# Antibody mutations at the interface with a response regulator receiver domain

The target was a response regulator receiver domain-containing protein from Sphingobacteriaceae.

Target sequence: MKKLIYVLEDDEDIRDILSIFFSDFDLEVKTFEDIKGFKEVMEISIPDLYILDINLPDGSGLDLADCIAAKDSTKNIPILLMSAHMNTQDISDSKFIKGFIQKPFDLYFMKEKVMELLAAS

Starting Fv, numbered sequentially along each chain: VH: EVQLQQSGGELAKPGASVKMSCKSSGYDFTKYNMHWAKQAAGAGLEWIGYILPLFGRTAYNAAFKGKATLAADKSSSTAYMAAAALTSEDSAVYYCARRMPSELGYWGQGTTLTVSS VL: DVLMTQAPLTLPVSLGDQASISCRSSQALTFVNGNNYLEWYLQKPGQSPALLIYKASNRYSGVPDRFSGSGSGTDFTLKISRVEAEDLGVYYCFQLLYLPLTFGGGTKLEIK

Computed backbone of the complex, before any changes:
């Protein structure tokens, strides 16, 4: 059965690139452009991994990661953050955030992180 | 139809530089990695690296760092490979190749580089 | 780097023979979904490489059913059930799971 990844990213080109690239590895990717759309499915469909942009048009991916960690249904699902700029001290305080990718990113580096997180779960 | 058309063969002197091209059509050039490979006469294939044109991000085989430079021009859907400080060991056929999902299914016809002494 | 070792280096055959080519990788090529990211290519004289097999065992579109791929993890095999003249050339295995992407050294299929 395919692993399912939720990608929250407001840039359509980045959403397309991640969907295209991960399809080479038979990963199912669902993409969301804002937090509102993400929250509408968050409790209905549970992925194997979250990839969240920190800066979104309607809020912070860090705050959303806290929401994910607070719910029994999603608290054990790994979270990988994306950002152009990130204070590493902010993310070092969270046990559920399993990694960080700085934009612009290398796709094979992203894939290696994703492989590690999906294998550990 | 996806097509990769490579530039014509090159004859170069030792120490010179070369820049070869790979023009693509039939797909969104910006969203797929373009790969490059080398095949010296009588030898096997060697992966050089790739570029993702949207970001301009590259990954190189360590054996080609400092020798090869990959570039992309999004407006012309053309990828480039440049090589400098040429020696006879750089004489080879160079291929561009594009991945479809799950495979390297599309290859250019190759560009032959001959470095004469 | 993932080392890809092919055997034999040269495989002389008569037309109609079966042929078998092995490829071993220094690391497992199995992804978390159970698929093996190993490909087989044929390069005929004077041509670009052409894809035969992807994900270790799937024939690419238009590839005759006399070609079959098998194996998993670190050990892979390409079989040709009845060699034809158009099958002559050099066969390469290729791994695409880890950077740098790496080819095997090649196996030349030639007439005895």
């Amino acid at each position: 059965m395919k692993k399912l990844i939720y990608v929250l990213e407001d840039d359509e080109d980045i959403r397309d690139i991640l969907s295209i690239f991960f399809s080479d590895f038979d990963l199912e990717v669902k993409t969301f452009e804002d937090i509102k759309g993400f929250k509408e499915v968050m409790e209905i469909s549970i992925p194997d991994l979250y990839i969240l942009d920190i800066n979104l048009p309607d809020g912070s991916g860090l705050d959303l990661a806290d929401c994910i960690a607070a719910k029994d249904s999603t608290k054990n699902i790994p979270i990988l953050l994306m950002s152009a700029h990130m204070n590493t001290q902010d993310i070092s305080d969270s046990k559920f955030i399993k990694g960080f990718i700085q934009k612009p990113f290398d796709l094979y580096f992203m894939k290696e992180k994703v492989m590690e997180l999906l294998a550990a779960s | 139809e996806v097509q990769l058309q490579q530039s014509g063969g090159e004859l170069a002197k030792p120490g010179a530089s070369v820049k070869m091209s790979c023009k693509s059509s039939g797909y969104d050039f910006t969203k797929y990695n373009m790969h490059w490979a080398k095949q010296a006469a009588g030898a096997g294939l060697e992966w050089i690296g790739y570029i993702l044109p949207l970001f301009g991000r590259t990954a190189y085989n360590a054996a080609f760092k400092g020798k090869a430079t990959l570039a992309a021009d999004k407006s012309s859907s053309t990828a480039y490979m440049a090589a400098a400080a040429l020696t006879s060991e750089d004489s080879a056929v160079y291929y561009c190749a594009r991945r479809m999902p799950s495979e390297l299914g599309y290859w250019g016809q190759g560009t032959t580089l001959t470095v004469s002494s | 780097d993932v080392l890809m070792t092919q055997a034999p280096l040269t495989l002389p055959v008569s037309l109609g023979d079966q042929a078998s080519i092995s490829c071993r990788s220094s690391q497992a090529l199995t992804f978390v979904n159970g698929n093996n990211y190993l490909e087989w290519y044929l390069q005929k004289p004077g041509q670009s490489p052409a894809l035969l097999i992807y994900k270790a065992s799937n024939r690419y579109s238009g590839v005759p059913d006399r070609f079959s791929g098998s194996g998993s993890g670190t050990d892979f095999t390409l079989k040709i059930s009845r060699v034809e003249a158009e099958d002559l050339g050099v066969y390469y295995c290729f791994q695409l799971l880890y950077l740098p992407l790496t080819f095997g050294g090649g196996t030349k299929l030639e007439i005895k």

Nothing here was measured: the structures were predicted, and each effect came from comparing computed interfaces.

## CDR-H2 and the light-chain loops

The first variant combined heavy-chain L52D with light-chain Y37R. L52 had rested against target I17 and L107, while Y37 touched target F25 and hydrogen-bonded to its backbone and to D26. Computed binding went down sharply, and no reliable complex emerged. Placing charges against hydrophobic target residues was a plausible cause, though either mutation could have been responsible.

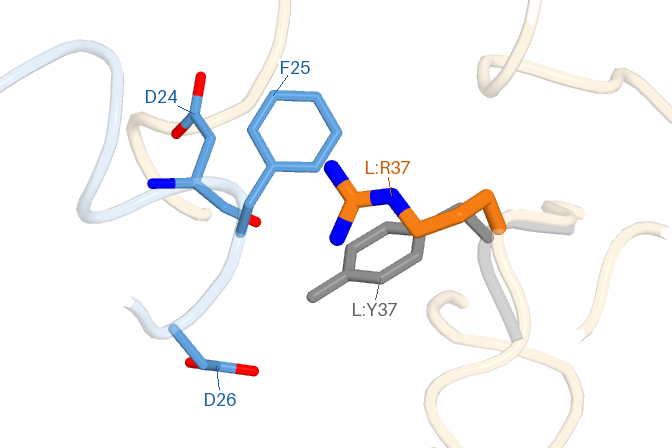
Light-chain Y37R overlaid on the earlier pose near target D24, F25 and D26, with the old side chain gray, the new one orange and the target blue. Only one of the repeated predictions is pictured each time, with dashes for its possible hydrogen bonds; the description keeps to bonds found in a majority of the models.

The starting design, still the incumbent, next received heavy-chain Y50T and light-chain N33D. Y50 had hydrogen-bonded to target D106 and leaned on Y108, and N33 had hydrogen-bonded to the target's F25 backbone. This was a far poorer predicted binder, with an uncertain placement. Threonine probably lacked tyrosine's reach, and aspartate would have brought negative charge near target D26.

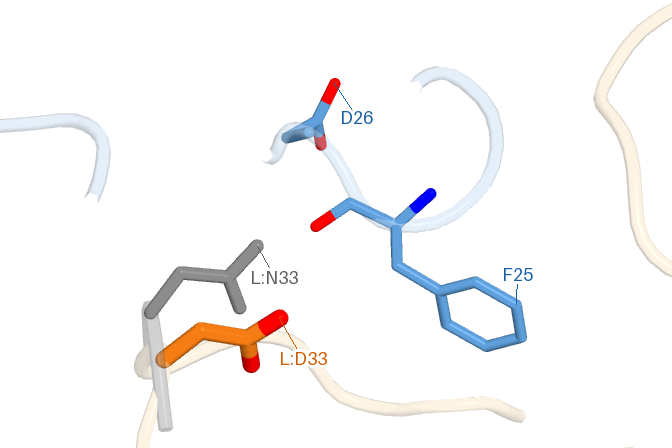
Light-chain N33D overlaid on the earlier pose beside target F25 and D26.

Heavy-chain Y50T was then paired with light-chain L99P, so both mutations replaced residues touching target Y108. The pair was predicted to impair binding severely. The model could not settle on a binding mode, perhaps because Y108 lost support from both chains while proline constrained CDR-L3.

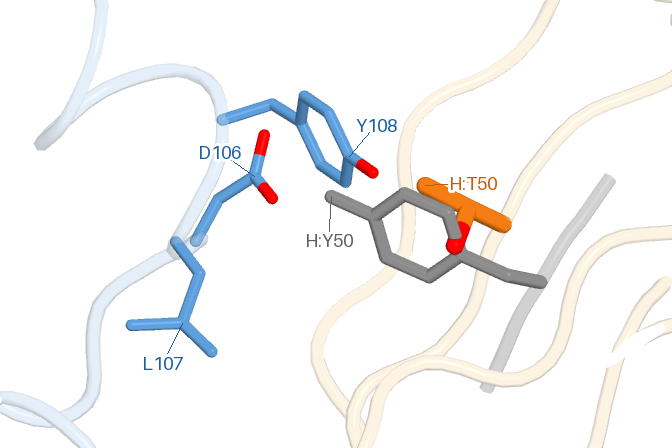
Heavy-chain Y50T with target D106, L107 and Y108.

Heavy-chain F55V and R57K altered neighboring CDR-H2 residues. F55 had covered target I14, I17 and F105, and R57 had lain along P104 and F105. The variant was expected to be a much weaker binder. Valine reached only I17, lysine merely grazed P104 and F105, and light-chain Y37 lost its hydrogen bond to target D26. Poorer coverage of the hydrophobic patch was the likely cost.

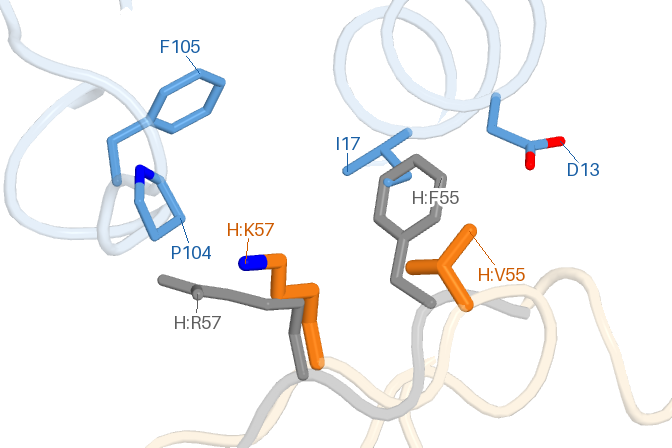
Heavy-chain F55V and R57K near target I17, P104 and F105, with the old binder overlaid on the new pose.

Light-chain N33F and L97S came next. N33 had bonded to the target's F25 backbone, while L97 touched F25 and made a backbone hydrogen bond to target K111. Computed binding fell a long way, leaving no dependable structure to inspect. Phenylalanine could not have supplied asparagine's side-chain hydrogen bond, and serine offered little nonpolar surface, so both were suspects.

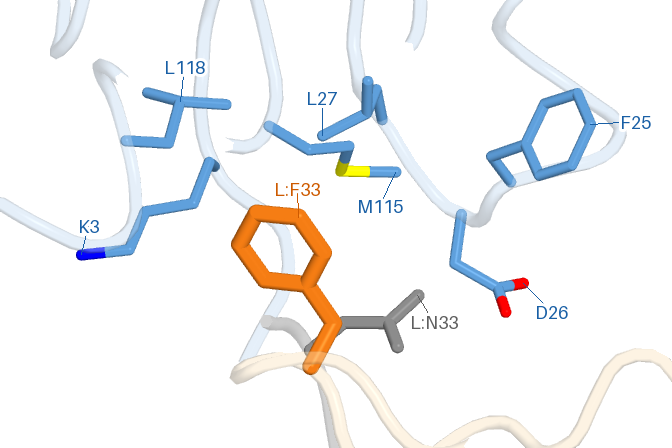
Light-chain N33F among target F25, D26, L27, M115 and L118.

Another variant joined heavy-chain R57W, at the contact with target P104 and F105, to light-chain F31Y, whose original ring sat among target F25, L27, K111 and M115. It was a much poorer predicted binder, and its orientation was unresolved. Tryptophan may have been too bulky, or the added hydroxyl may have fitted badly in a largely nonpolar site.

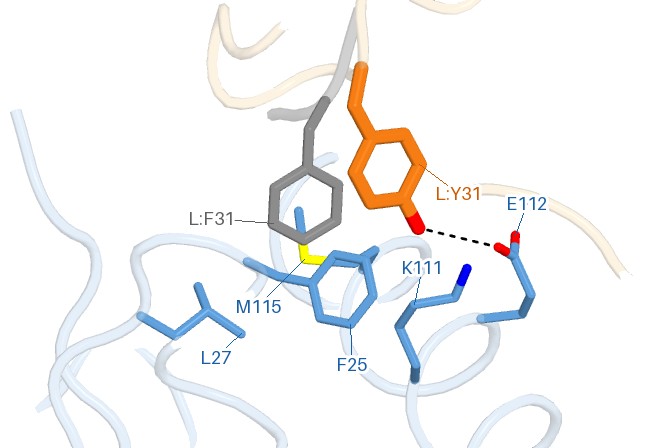
Light-chain F31Y with target F25, L27, K111 and M115.

## CDR-L3 and the heavy-chain loops

Light-chain L97T and L99I replaced the leucines touching target F25 and Y108, respectively. Together they were predicted to impair binding. T97 kept the backbone bond to target K111 but lost F25, while I99 still met Y108. Light-chain L96 switched its backbone bond from Y108 to K111, and heavy-chain S102 lost its bond to target D24. Shortening residue 97 may have loosened the fit around F25.

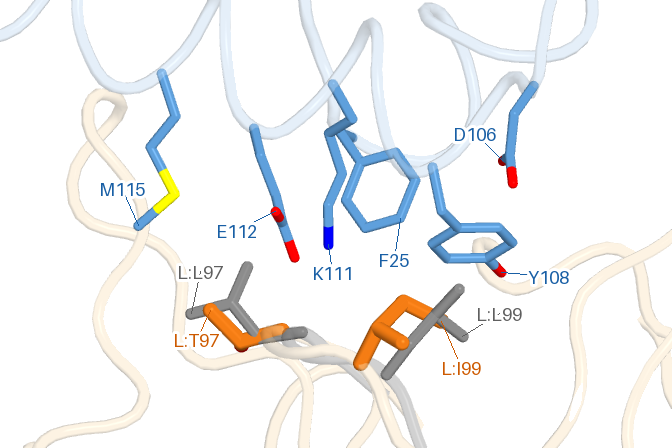
Light-chain L97T and L99I near target F25, Y108 and K111.

Still on the starting design, heavy-chain R57I was combined with light-chain L96F. R57 had contacted target P104 and F105, whereas L96 contributed a backbone hydrogen bond to target Y108. Computed binding went up, and this variant became the incumbent.

F96 preserved that bond and added contact with target D24 and F25, while I57 touched F105. Elsewhere in the light chain, Y37 gained target M115, F31 lost F25 and L27, and V32 lost L118. The new ring plausibly filled spare room, and isoleucine suited a nonpolar neighbor, but their contributions could not be separated.

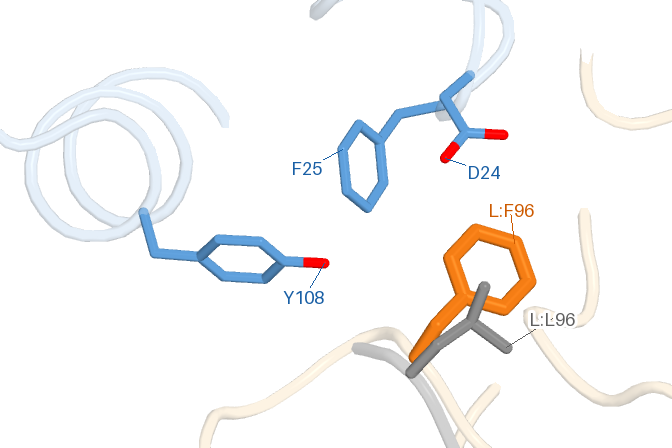
Light-chain L96F beside target D24, F25 and Y108.

To this incumbent were added heavy-chain N33L and L54T. That N33 had scarcely reached target F21 and L107, and L54 had touched target D13 and I17. The result was a better predicted binder, so both mutations were carried forward.

L33 now sat against F21 and L107, and T54 retained both of leucine's partners. Light-chain F31 and V32 regained target L27 and L118, respectively, although Y37 lost M115. Replacing an amide with leucine beside hydrophobic residues was an appealing explanation, but the smaller, more polar threonine beside D13 could also have helped.

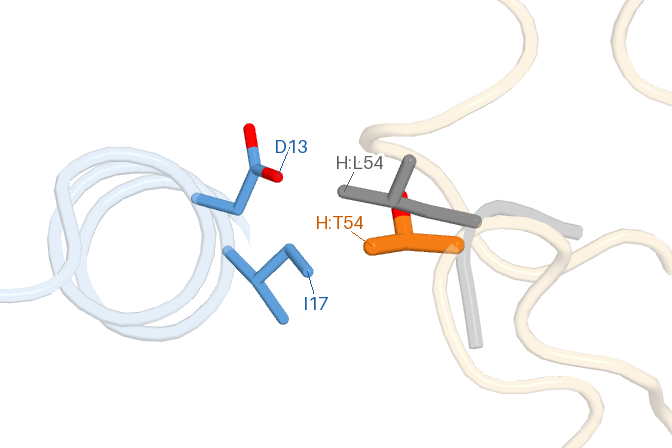
Heavy-chain L54T with target D13 and I17.

Heavy-chain S102N and light-chain F96S both involved target D24: S102 had made a backbone hydrogen bond to it, and F96 had rested on it and F25. The variant was expected to bind far more weakly than the incumbent. N102 kept the bond and touched D24, but S96 only brushed target Y108. Heavy-chain R99 also drew away from D24, and light-chain V32 from target L118 and A119. Removing the ring probably left a gap, though S102N may have shared the blame.

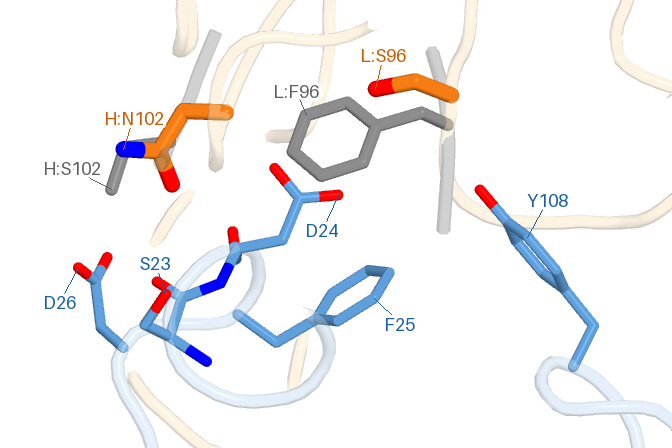
Light-chain F96S and heavy-chain S102N around target D24, F25 and Y108.

Heavy-chain Y50R and light-chain L101F changed two residues bordering target Y108, with Y50 also hydrogen-bonding to target D106. Computed binding dropped steeply, and the predicted complex was too uncertain to interpret. Arginine could in principle have paired with D106, but its different shape, or crowding from phenylalanine, may have disrupted the fit around Y108.

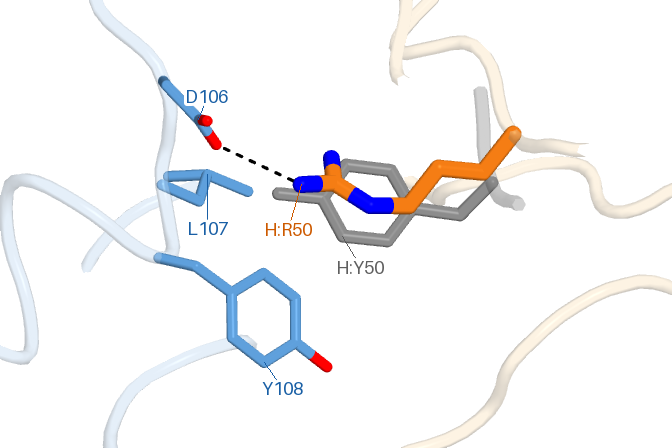
Heavy-chain Y50R beside target D106, L107 and Y108.

## Around target F21 and the F25–L27 stretch

Light-chain F31L and N35R were tried together. In the incumbent, F31 touched target L27 and M115, and N35 hydrogen-bonded to target D26. Predicted binding was essentially unchanged, and the incumbent stayed. R35 formed a salt bridge with D26, but L31 held only M115. Light-chain V32 lost target L118, light-chain N33 lost its F25 backbone bond, and heavy-chain K31 lost target I20. The new charge pair may simply have offset those losses.

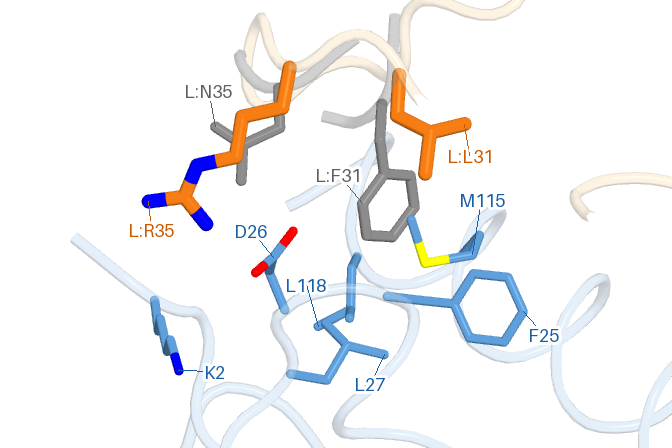
Light-chain F31L and N35R near target D26, L27 and M115.

Heavy-chain Y50F removed the hydroxyl that bonded to target D106, and light-chain L99I accompanied it. Both original residues had touched target Y108. This was a far poorer predicted binder, and the antibody shifted on the target.

F50 met target F21 and Y108, while I99 met F25, Y108 and K111. Heavy-chain H35 gained a hydrogen bond to target D24, but heavy-chain K31 lost its D13 salt bridge and D16 contact. The hydroxyl may have anchored the original orientation, although L99I had also appeared in an earlier weakened variant.

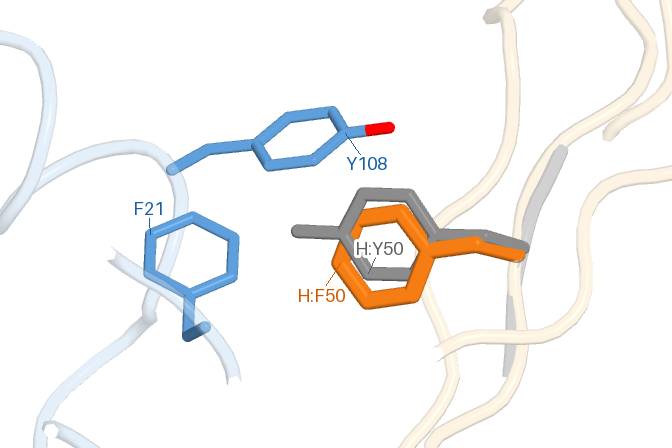
Heavy-chain Y50F with target F21 and Y108, the old binder overlaid on the new pose.

Heavy-chain L33F and S102N replaced the leucine against target F21 and L107 and the serine whose backbone bonded to target D24. They were predicted to impair binding greatly. F33 kept both partners and added target I20, but N102 lost the bond and only skimmed target S23. Heavy-chain K31 again lost its D13 salt bridge and D16 contact. The larger ring may have pushed the loop away, though S102N remained a suspect too.

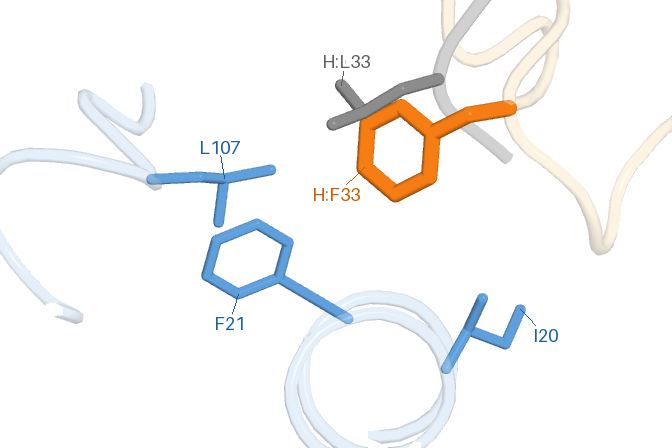
Heavy-chain L33F among target I20, F21 and L107.

Light-chain Y37L was tested alone. The tyrosine had touched target F25 and D26, hydrogen-bonding to the former's backbone and to D26. The variant was expected to be a stronger binder and became the incumbent.

Leucine gave up those bonds but stayed against F25. Light-chain N33 gained a bond to the target's D26 backbone and heavy-chain I57 reached target D106, while heavy-chain T54 lost contact with target D13. A compact nonpolar residue probably let the loop settle more comfortably, with its neighbors supplying the polar contacts.

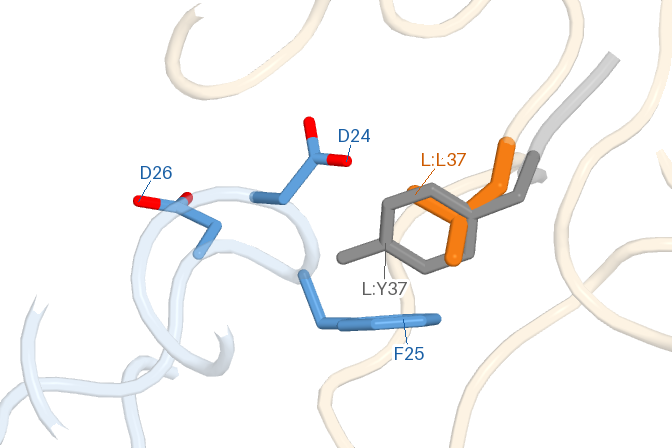
Light-chain Y37L beside target D24, F25 and D26.

## What the target wanted

The best design carried heavy-chain N33L, L54T and R57I with light-chain Y37L and L96F. It was a far better predicted binder than the start, with a confidently modelled interface.

Final Fv: VH: EVQLQQSGGELAKPGASVKMSCKSSGYDFTKYLMHWAKQAAGAGLEWIGYILPTFGITAYNAAFKGKATLAADKSSSTAYMAAAALTSEDSAVYYCARRMPSELGYWGQGTTLTVSS VL: DVLMTQAPLTLPVSLGDQASISCRSSQALTFVNGNNLLEWYLQKPGQSPALLIYKASNRYSGVPDRFSGSGSGTDFTLKISRVEAEDLGVYYCFQFLYLPLTFGGGTKLEIK

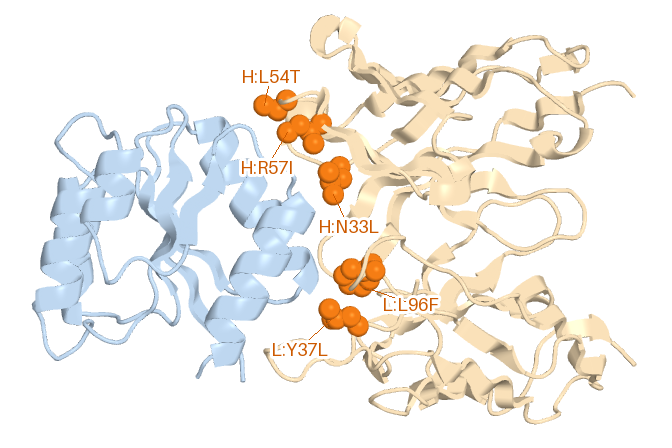
The whole final complex, with the target pale blue, the binder pale orange and the mutated side chains as orange spheres.

The predictions favored well-fitted hydrophobic side chains in two regions. Heavy-chain L33, L52, F55 and I57 covered target I14, I17, F21, P104, F105 and L107. Light-chain F31, V32, L37, F96 and L97 covered target F25, L27, M115, L118 and A119. Between these regions, target Y108 was held by light-chain L99 and L101 and by heavy-chain Y50, whose hydroxyl reached D106.

The target's acidic residues were matched by basic or hydrogen-bonding partners: heavy-chain K31 for D13 and D16, heavy-chain R99 and the S102 backbone for D24, and light-chain N33, N35 and K55 for D26.

The predictions argued against replacing heavy-chain Y50, shrinking heavy-chain F55 or light-chain F96 and L97, putting charges on hydrophobic patches, and adding bulk where leucine already fitted. Those warnings all came from paired mutations, so they remained inferences. Only light-chain Y37L was isolated, and it favored a compact hydrophobic side chain against target F25, even at the cost of hydrogen bonds.